# Fitting a minibinder to a SnoaL-like domain

How does a small protein grip a surface where oily and charged groups sit side by side? This site, on a SnoaL-like domain-containing protein from Alphaproteobacteria, mixes methionines, leucines and aromatic rings with arginines, lysines and aspartates. Covering the oily groups releases water, but burying a charge without a partner is costly. All structures and binding effects here are computed, not measured.

Target: MASNRLKESRRVTFKLADYEFGSLRTPEELAIIRACEETFIAFCDFMDMGEVEKAMSLHVEDVVLYDAGRSEPMTGRALMLERMKKVRFSYPGRRTLHTPTNFRFHQVNGSEAECRVVISLYDLVKMPEGKGIGRYSTELLGYAAEEVRFVPENGFWRFHTRKVQFLAGMKQLPNGTMPGDLPWNE

Starting binder, 64 residues: NEELIKAIDENPERYARLFYPEPGFMIPITGNKELDKKIYDALDALPVPDEKEILDKVKEILRS

Predicted structure:
Amino acid sequence: MASNRLKESRRVTFKLADYEFGSLRTPEELAIIRACEETFIAFCDFMDMGEVEKAMSLHVEDVVLYDAGRSEPMTGRALMLERMKKVRFSYPGRRTLHTPTNFRFHQVNGSEAECRVVISLYDLVKMPEGKGIGRYSTELLGYAAEEVRFVPENGFWRFHTRKVQFLAGMKQLPNGTMPGDLPWNE
Amino acid sequence: NEELIKAIDENPERYARLFYPEPGFMIPITGNKELDKKIYDALDALPVPDEKEILDKVKEILRS
């Protein structure tokens, strides 16, 4: 309980206050929701494929990304592109797999959509030399969550603001480091 | 920090993969938020690092 006060930056955007879930969405709302989901899924696919420029094209020019693990937000699509290219710095035999789930939209209209999403990130590692080509093992690197605002731009729903935080990961270090910033434990 | 450096040296390929700079997946390395942010900020400043450069930078900061 006492440690949860140090995590206030994560708590406000993941409320489950919309327990009104189960009401029918309008056709317009459903279309917007599906377009936003497809934009997020496309981002994940492009990143997994190493198509960083295509992934960044899904963002408005003045997008802002807030990352709880960094000191400063990334402002602007051009800066994000330059930074995201480093994520694809090659380690031979490495692949990623982003699996977004649990989309929860809490604001949807013709001007904007806001949602929460949880992402599982897997590291797909090619088996050691002497194994068959294309053989990969899998390792879950962790879960992250995003709070995302999408806006319409030229008939497409694009990322306007992204807030990203690490939720949980495997215990990987001998000093017992644990991910202790789970928002639902507050 | 010496146990962490030893672990990195014993399996450098694994740790280079884990020090992934993708937003939202900056794994807590030491558990100290200020030190972890310093580490990831330093990695972000590298132009196009390879595995060795990543590990060397992390170990440099851990030793300081």

The binder meets the target chiefly through its second helix and the long loop that follows, with further contacts around residues 44 to 54. Each design makes one or two swaps in the incumbent, the best binder so far.

## 1. V48F

Once V48F is introduced, the predicted interaction stays about the same. The binder's loop valine only grazes target F89, while the larger phenylalanine lies against target K86. Elsewhere, contacts are both gained and lost, with no clear net benefit. The starting binder remains the incumbent.

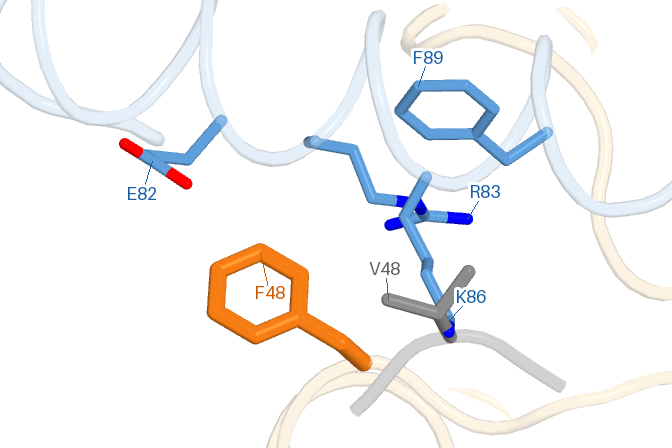
V48F near target K86 and F89, with the old side chain gray, the new one orange and target residues blue. Here and below, any dashes link polar atoms that lie close in one sampled model; some don't hold up in repeat predictions, and the text doesn't count them.

## 2. M26A and I27M

Together, M26A and I27M are predicted to strengthen binding. In the long loop, M26 rests on target G69 and R70. Alanine keeps R70, adds target D67 and forms a backbone-to-backbone hydrogen bond with G69. Residue 27 touches target F166 before and after. A smaller residue 26 may let the two backbones approach, though neither swap is tested alone. Both are carried forward.

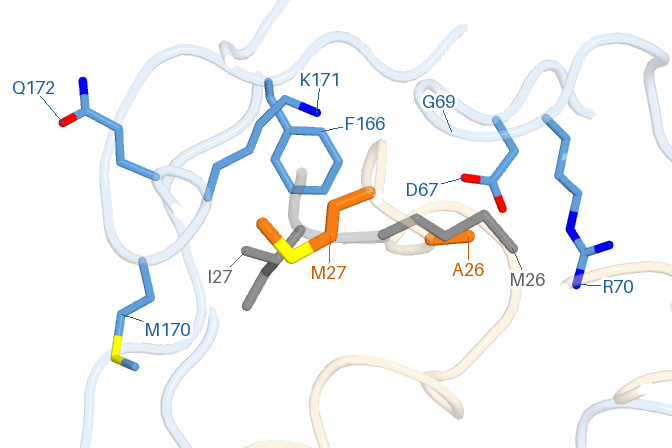
M26A and I27M with target D67, G69, R70 and F166.

## 3. Y15M and R17M

With Y15M and R17M in the second helix, the modelled binder plausibly holds less well. M15 keeps the tyrosine's contact with target L173 but not P174. M17 lies against target Y91, R94, D123 and L141, yet cannot make the arginine's salt bridge to D123. Binder R14 picks up that pairing, while the backbone bond from binder A26 to target G69 disappears. Any of these losses could contribute, and the pair is dropped.

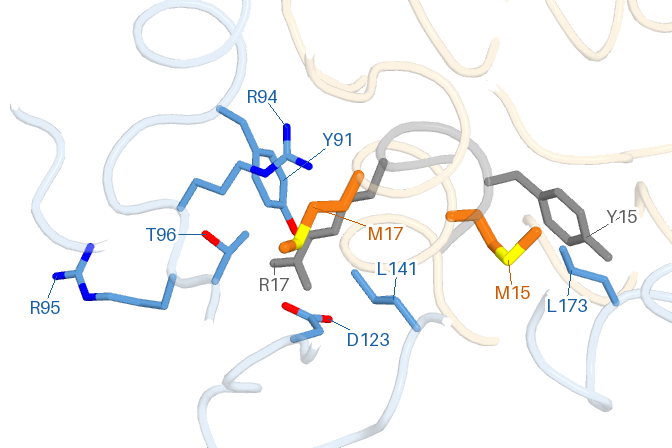
Y15M and R17M with target Y91, R94, D123, L141 and L173.

## 4. K37L

The predicted interface for K37L is likely worse than the incumbent's. This third-helix lysine scarcely reaches target S71, whereas leucine settles against target R70. However, target G69 loses its backbone bond to binder A26 and its contacts with binder P28 and Y40. The new contact seems to come at the expense of the neighbouring fit, so K37 stays.

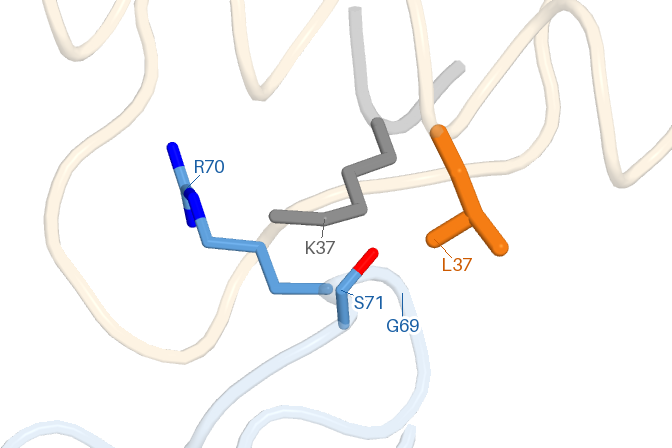
K37L beside target G69, R70 and S71.

## 5. P47Q and V48W

For the P47Q and V48W variant, predicted binding deteriorates sharply. In the incumbent, these loop residues brush target K86 and rest on target F89, respectively. The variant cannot be placed reliably, so its contacts are unknown. Lost proline rigidity or tryptophan's bulk could be responsible, and neither swap is kept.

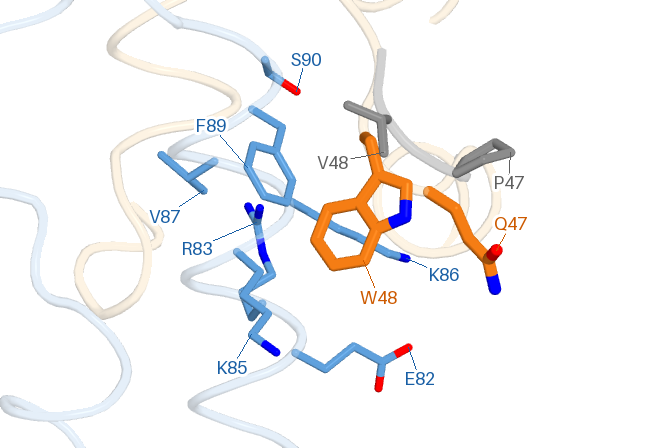
P47Q and V48W laid onto the earlier design's pose, near target K86 and F89.

## 6. Y20M and G24P

Comparing Y20M and G24P with the incumbent, the prediction favors the incumbent by a wide margin. Binder Y20 spreads across target R83, K86, V87, S90 and Y91, hydrogen-bonding to R83. Methionine retains only Y91 and adds a backbone bond to target R94. Proline at 24 touches target L65 and V164 but loses the glycine's backbone bond to target D67, and the whole binder shifts. Removing a broad ring and stiffening the loop may both hurt, so both are discarded.

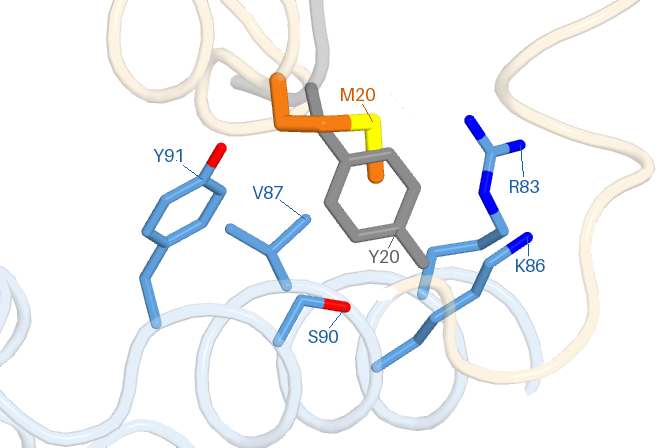
Y20M with target R83, K86, V87, S90 and Y91.

## 7. A7N and E22T

After A7N and E22T, the computed interaction is essentially unaltered. In the first helix, residue 7 loosens its contact with target P174. In the loop, threonine keeps target M84 but gives up the glutamate's contact with target M47 and hydrogen bond to H98. A new backbone bond to target R70 may compensate. The incumbent stands.

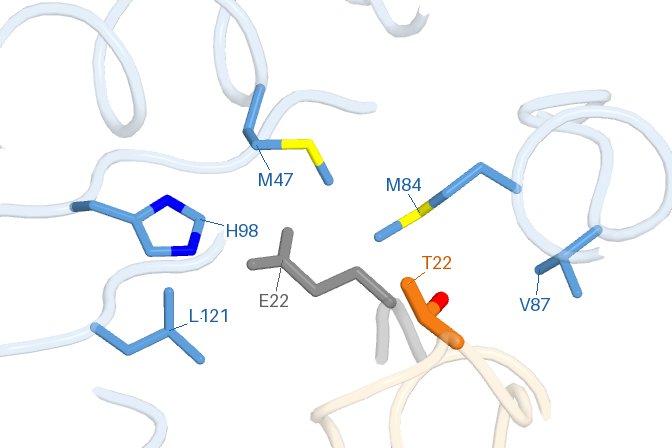
E22T with target M47, M84 and H98.

## 8. F25G

F25G is predicted to leave binding about unchanged. The phenylalanine lies on target strand residues L121 and A144; glycine loses both and makes a backbone bond to target D67. Meanwhile, binder E22 trades its bond to target H98 for a salt bridge with target R88, and binder P23 reaches target M80. These adjustments may offset the missing ring. The incumbent keeps F25.

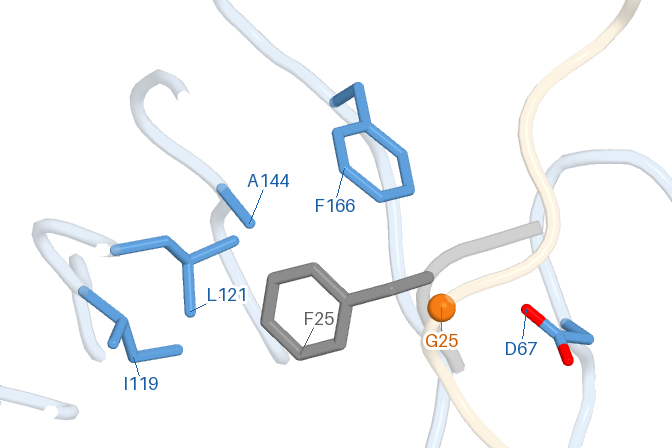
F25G with target D67, L121, A144 and F166.

## 9. A26F and I29Y

With A26F and I29Y in place, the binder is expected to bind far worse. Binder A26 sits close against target D67, G69 and R70, while I29 makes a backbone bond to target N175. No dependable arrangement emerges with the two rings. Crowding at 26 is plausible, but the tyrosine could also be responsible. Neither is retained.

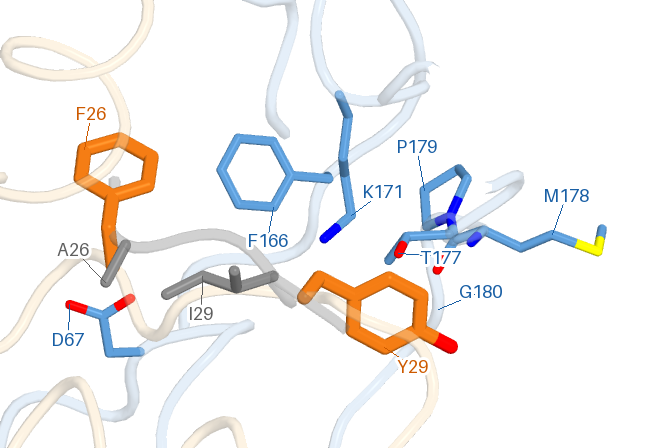
A26F and I29Y laid onto the earlier design's pose, near target D67, F166 and P179.

## 10. R14A and I29V

The modelled interface with R14A and I29V is likely better than the incumbent's. Second-helix R14 forms a salt bridge with target E139 and touches target M170; alanine touches target K171 instead. Residue 29 exchanges its backbone bond to target N175 for a glancing contact with L173. These contacts do not explain the gain, and neither swap can take sole credit. This design becomes the incumbent.

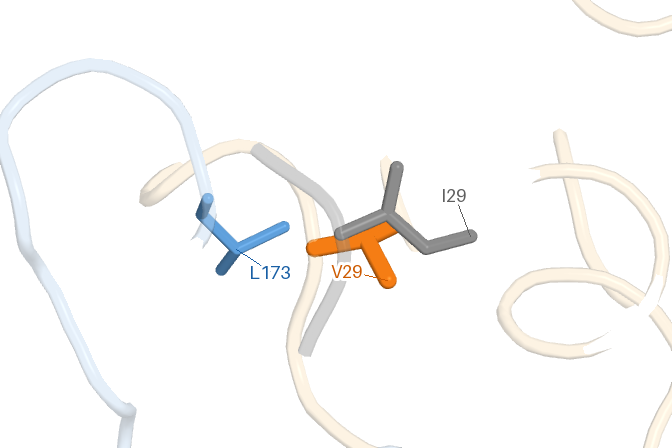
I29V beside target L173.

## 11. V29P

For V29P, modelled binding probably weakens. Valine skims target L173, and proline merely skims N175. Further along the loop, binder E22 loses target M84 and A26 loses target D67, although some other contacts form. Proline's restricted backbone may reshape the loop unfavorably. V29 stays.

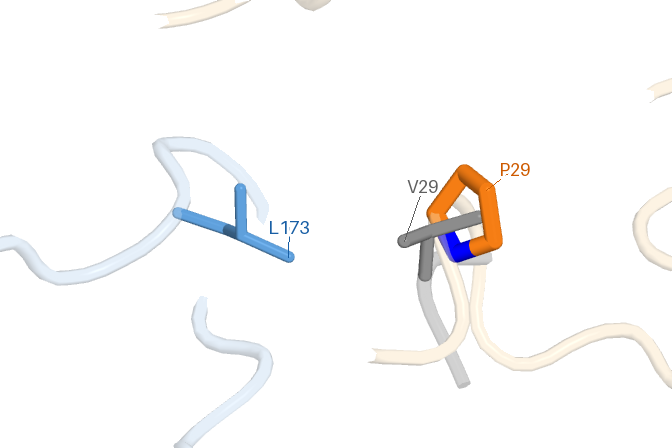
V29P beside target L173.

## 12. F25V and P47E

Set against F25V and P47E, the incumbent has a large predicted advantage. Its F25 touches target L121 and F166 and bonds through its backbone to target D67, while P47 only brushes target K86. The variant has no trustworthy placement. Since glycine was tolerated at 25, suspicion falls on losing P47, though valine's branched shape could also matter. Both swaps are dropped.

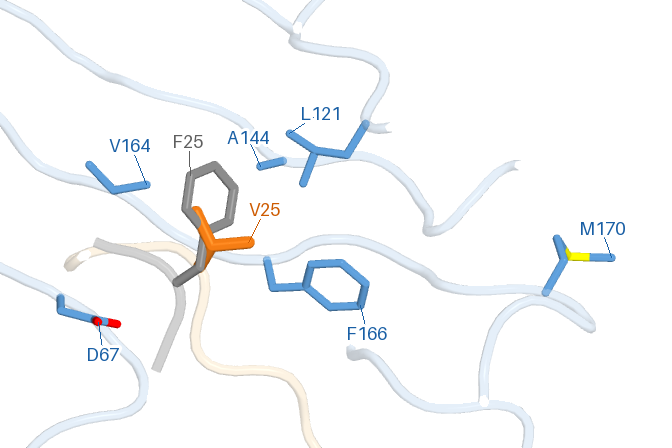
F25V with target D67, L121, A144 and F166.

## 13. P47Q

Once P47Q is introduced alone, the predicted interaction weakens greatly. Glutamine finds no stable partner in place of proline's faint contact with target K86. The binder shifts, and its Y20 leaves target V87 and S90. Proline therefore seems to matter by shaping the binder's loop, and its loss could suffice to explain designs 5 and 12. P47 is kept.

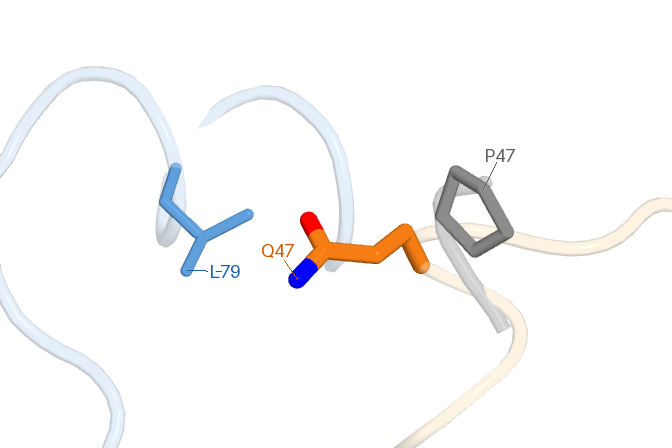
P47Q near target L79, with the old binder laid onto the new pose.

## 14. V48F

On the present incumbent, V48F is predicted to strengthen binding. Valine touches only target F89; phenylalanine also covers target K85 and K86, whose long carbon chains can support a ring. This appears to outweigh a lost backbone bond from binder D44 to target K86. The same swap tied in design 1, where the ring reached only K86, so its value seems to depend on the rest of the binder. F48 is carried forward.

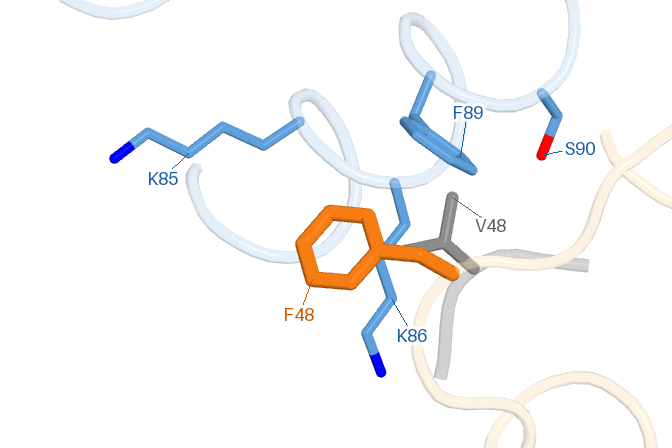
V48F with target K85, K86, F89 and S90.

## 15. A14L and P47Q

With A14L and P47Q, the binder is expected to hold far less well. A14 has no consistent partner, and leucine only grazes target Y91 and D123. Residue 47 again loses touch with the target. The binder shifts, taking its R17 away from target Y91 and R94. Because P47Q alone is so damaging, little can be concluded about leucine. The incumbent stands.

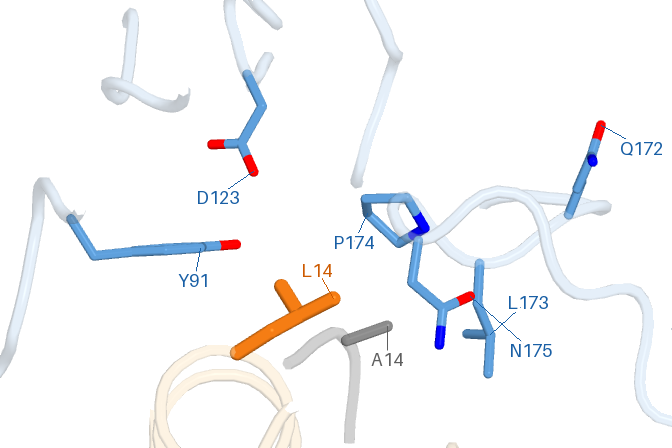
A14L with target Y91, D123 and L173.

## What this target wants

The best binder is design 14, carrying R14A, M26A, I27M, I29V and V48F. It is predicted to bind far better than the start, with a confidently modelled interface.

Final binder: NEELIKAIDENPEAYARLFYPEPGFAMPVTGNKELDKKIYDALDALPFPDEKEILDKVKEILRS

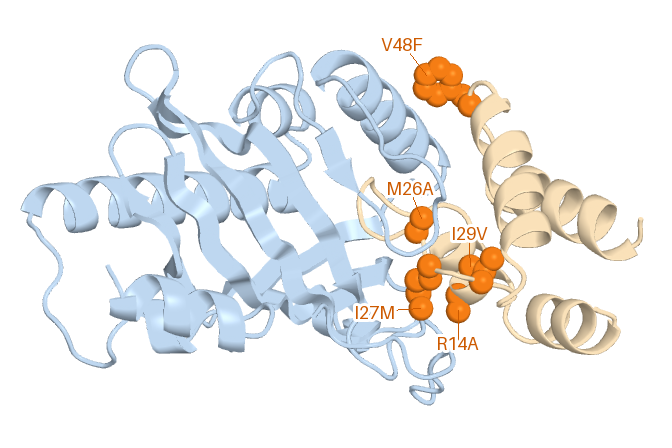
The final complex, target pale blue and binder pale orange, with side chains that differ from the start as orange spheres.

The predictions favor a binder loop that lies close along target residues 67 to 70, with glycine at 24, a small residue at 26 and backbone hydrogen bonds to target D67 and G69. Binder M27 adds a flexible, oily contact with target F166 and P179. Rings at binder positions 20 and 48 cover the target helix around K86, and binder R17 supplies a positive partner for target D123. Support for positions 17, 20, 24, 26 and 27 comes from paired swaps, so their individual shares are uncertain. Positions 7, 22 and 25 appear more forgiving.

Above all, the predictions favor keeping P47, however little it touches. They also argue against proline at 29, leucine at 37 and, less certainly, proline at 24 or bulky rings at 26 and 29. A new contact seems most useful here when it leaves the loops' fit intact.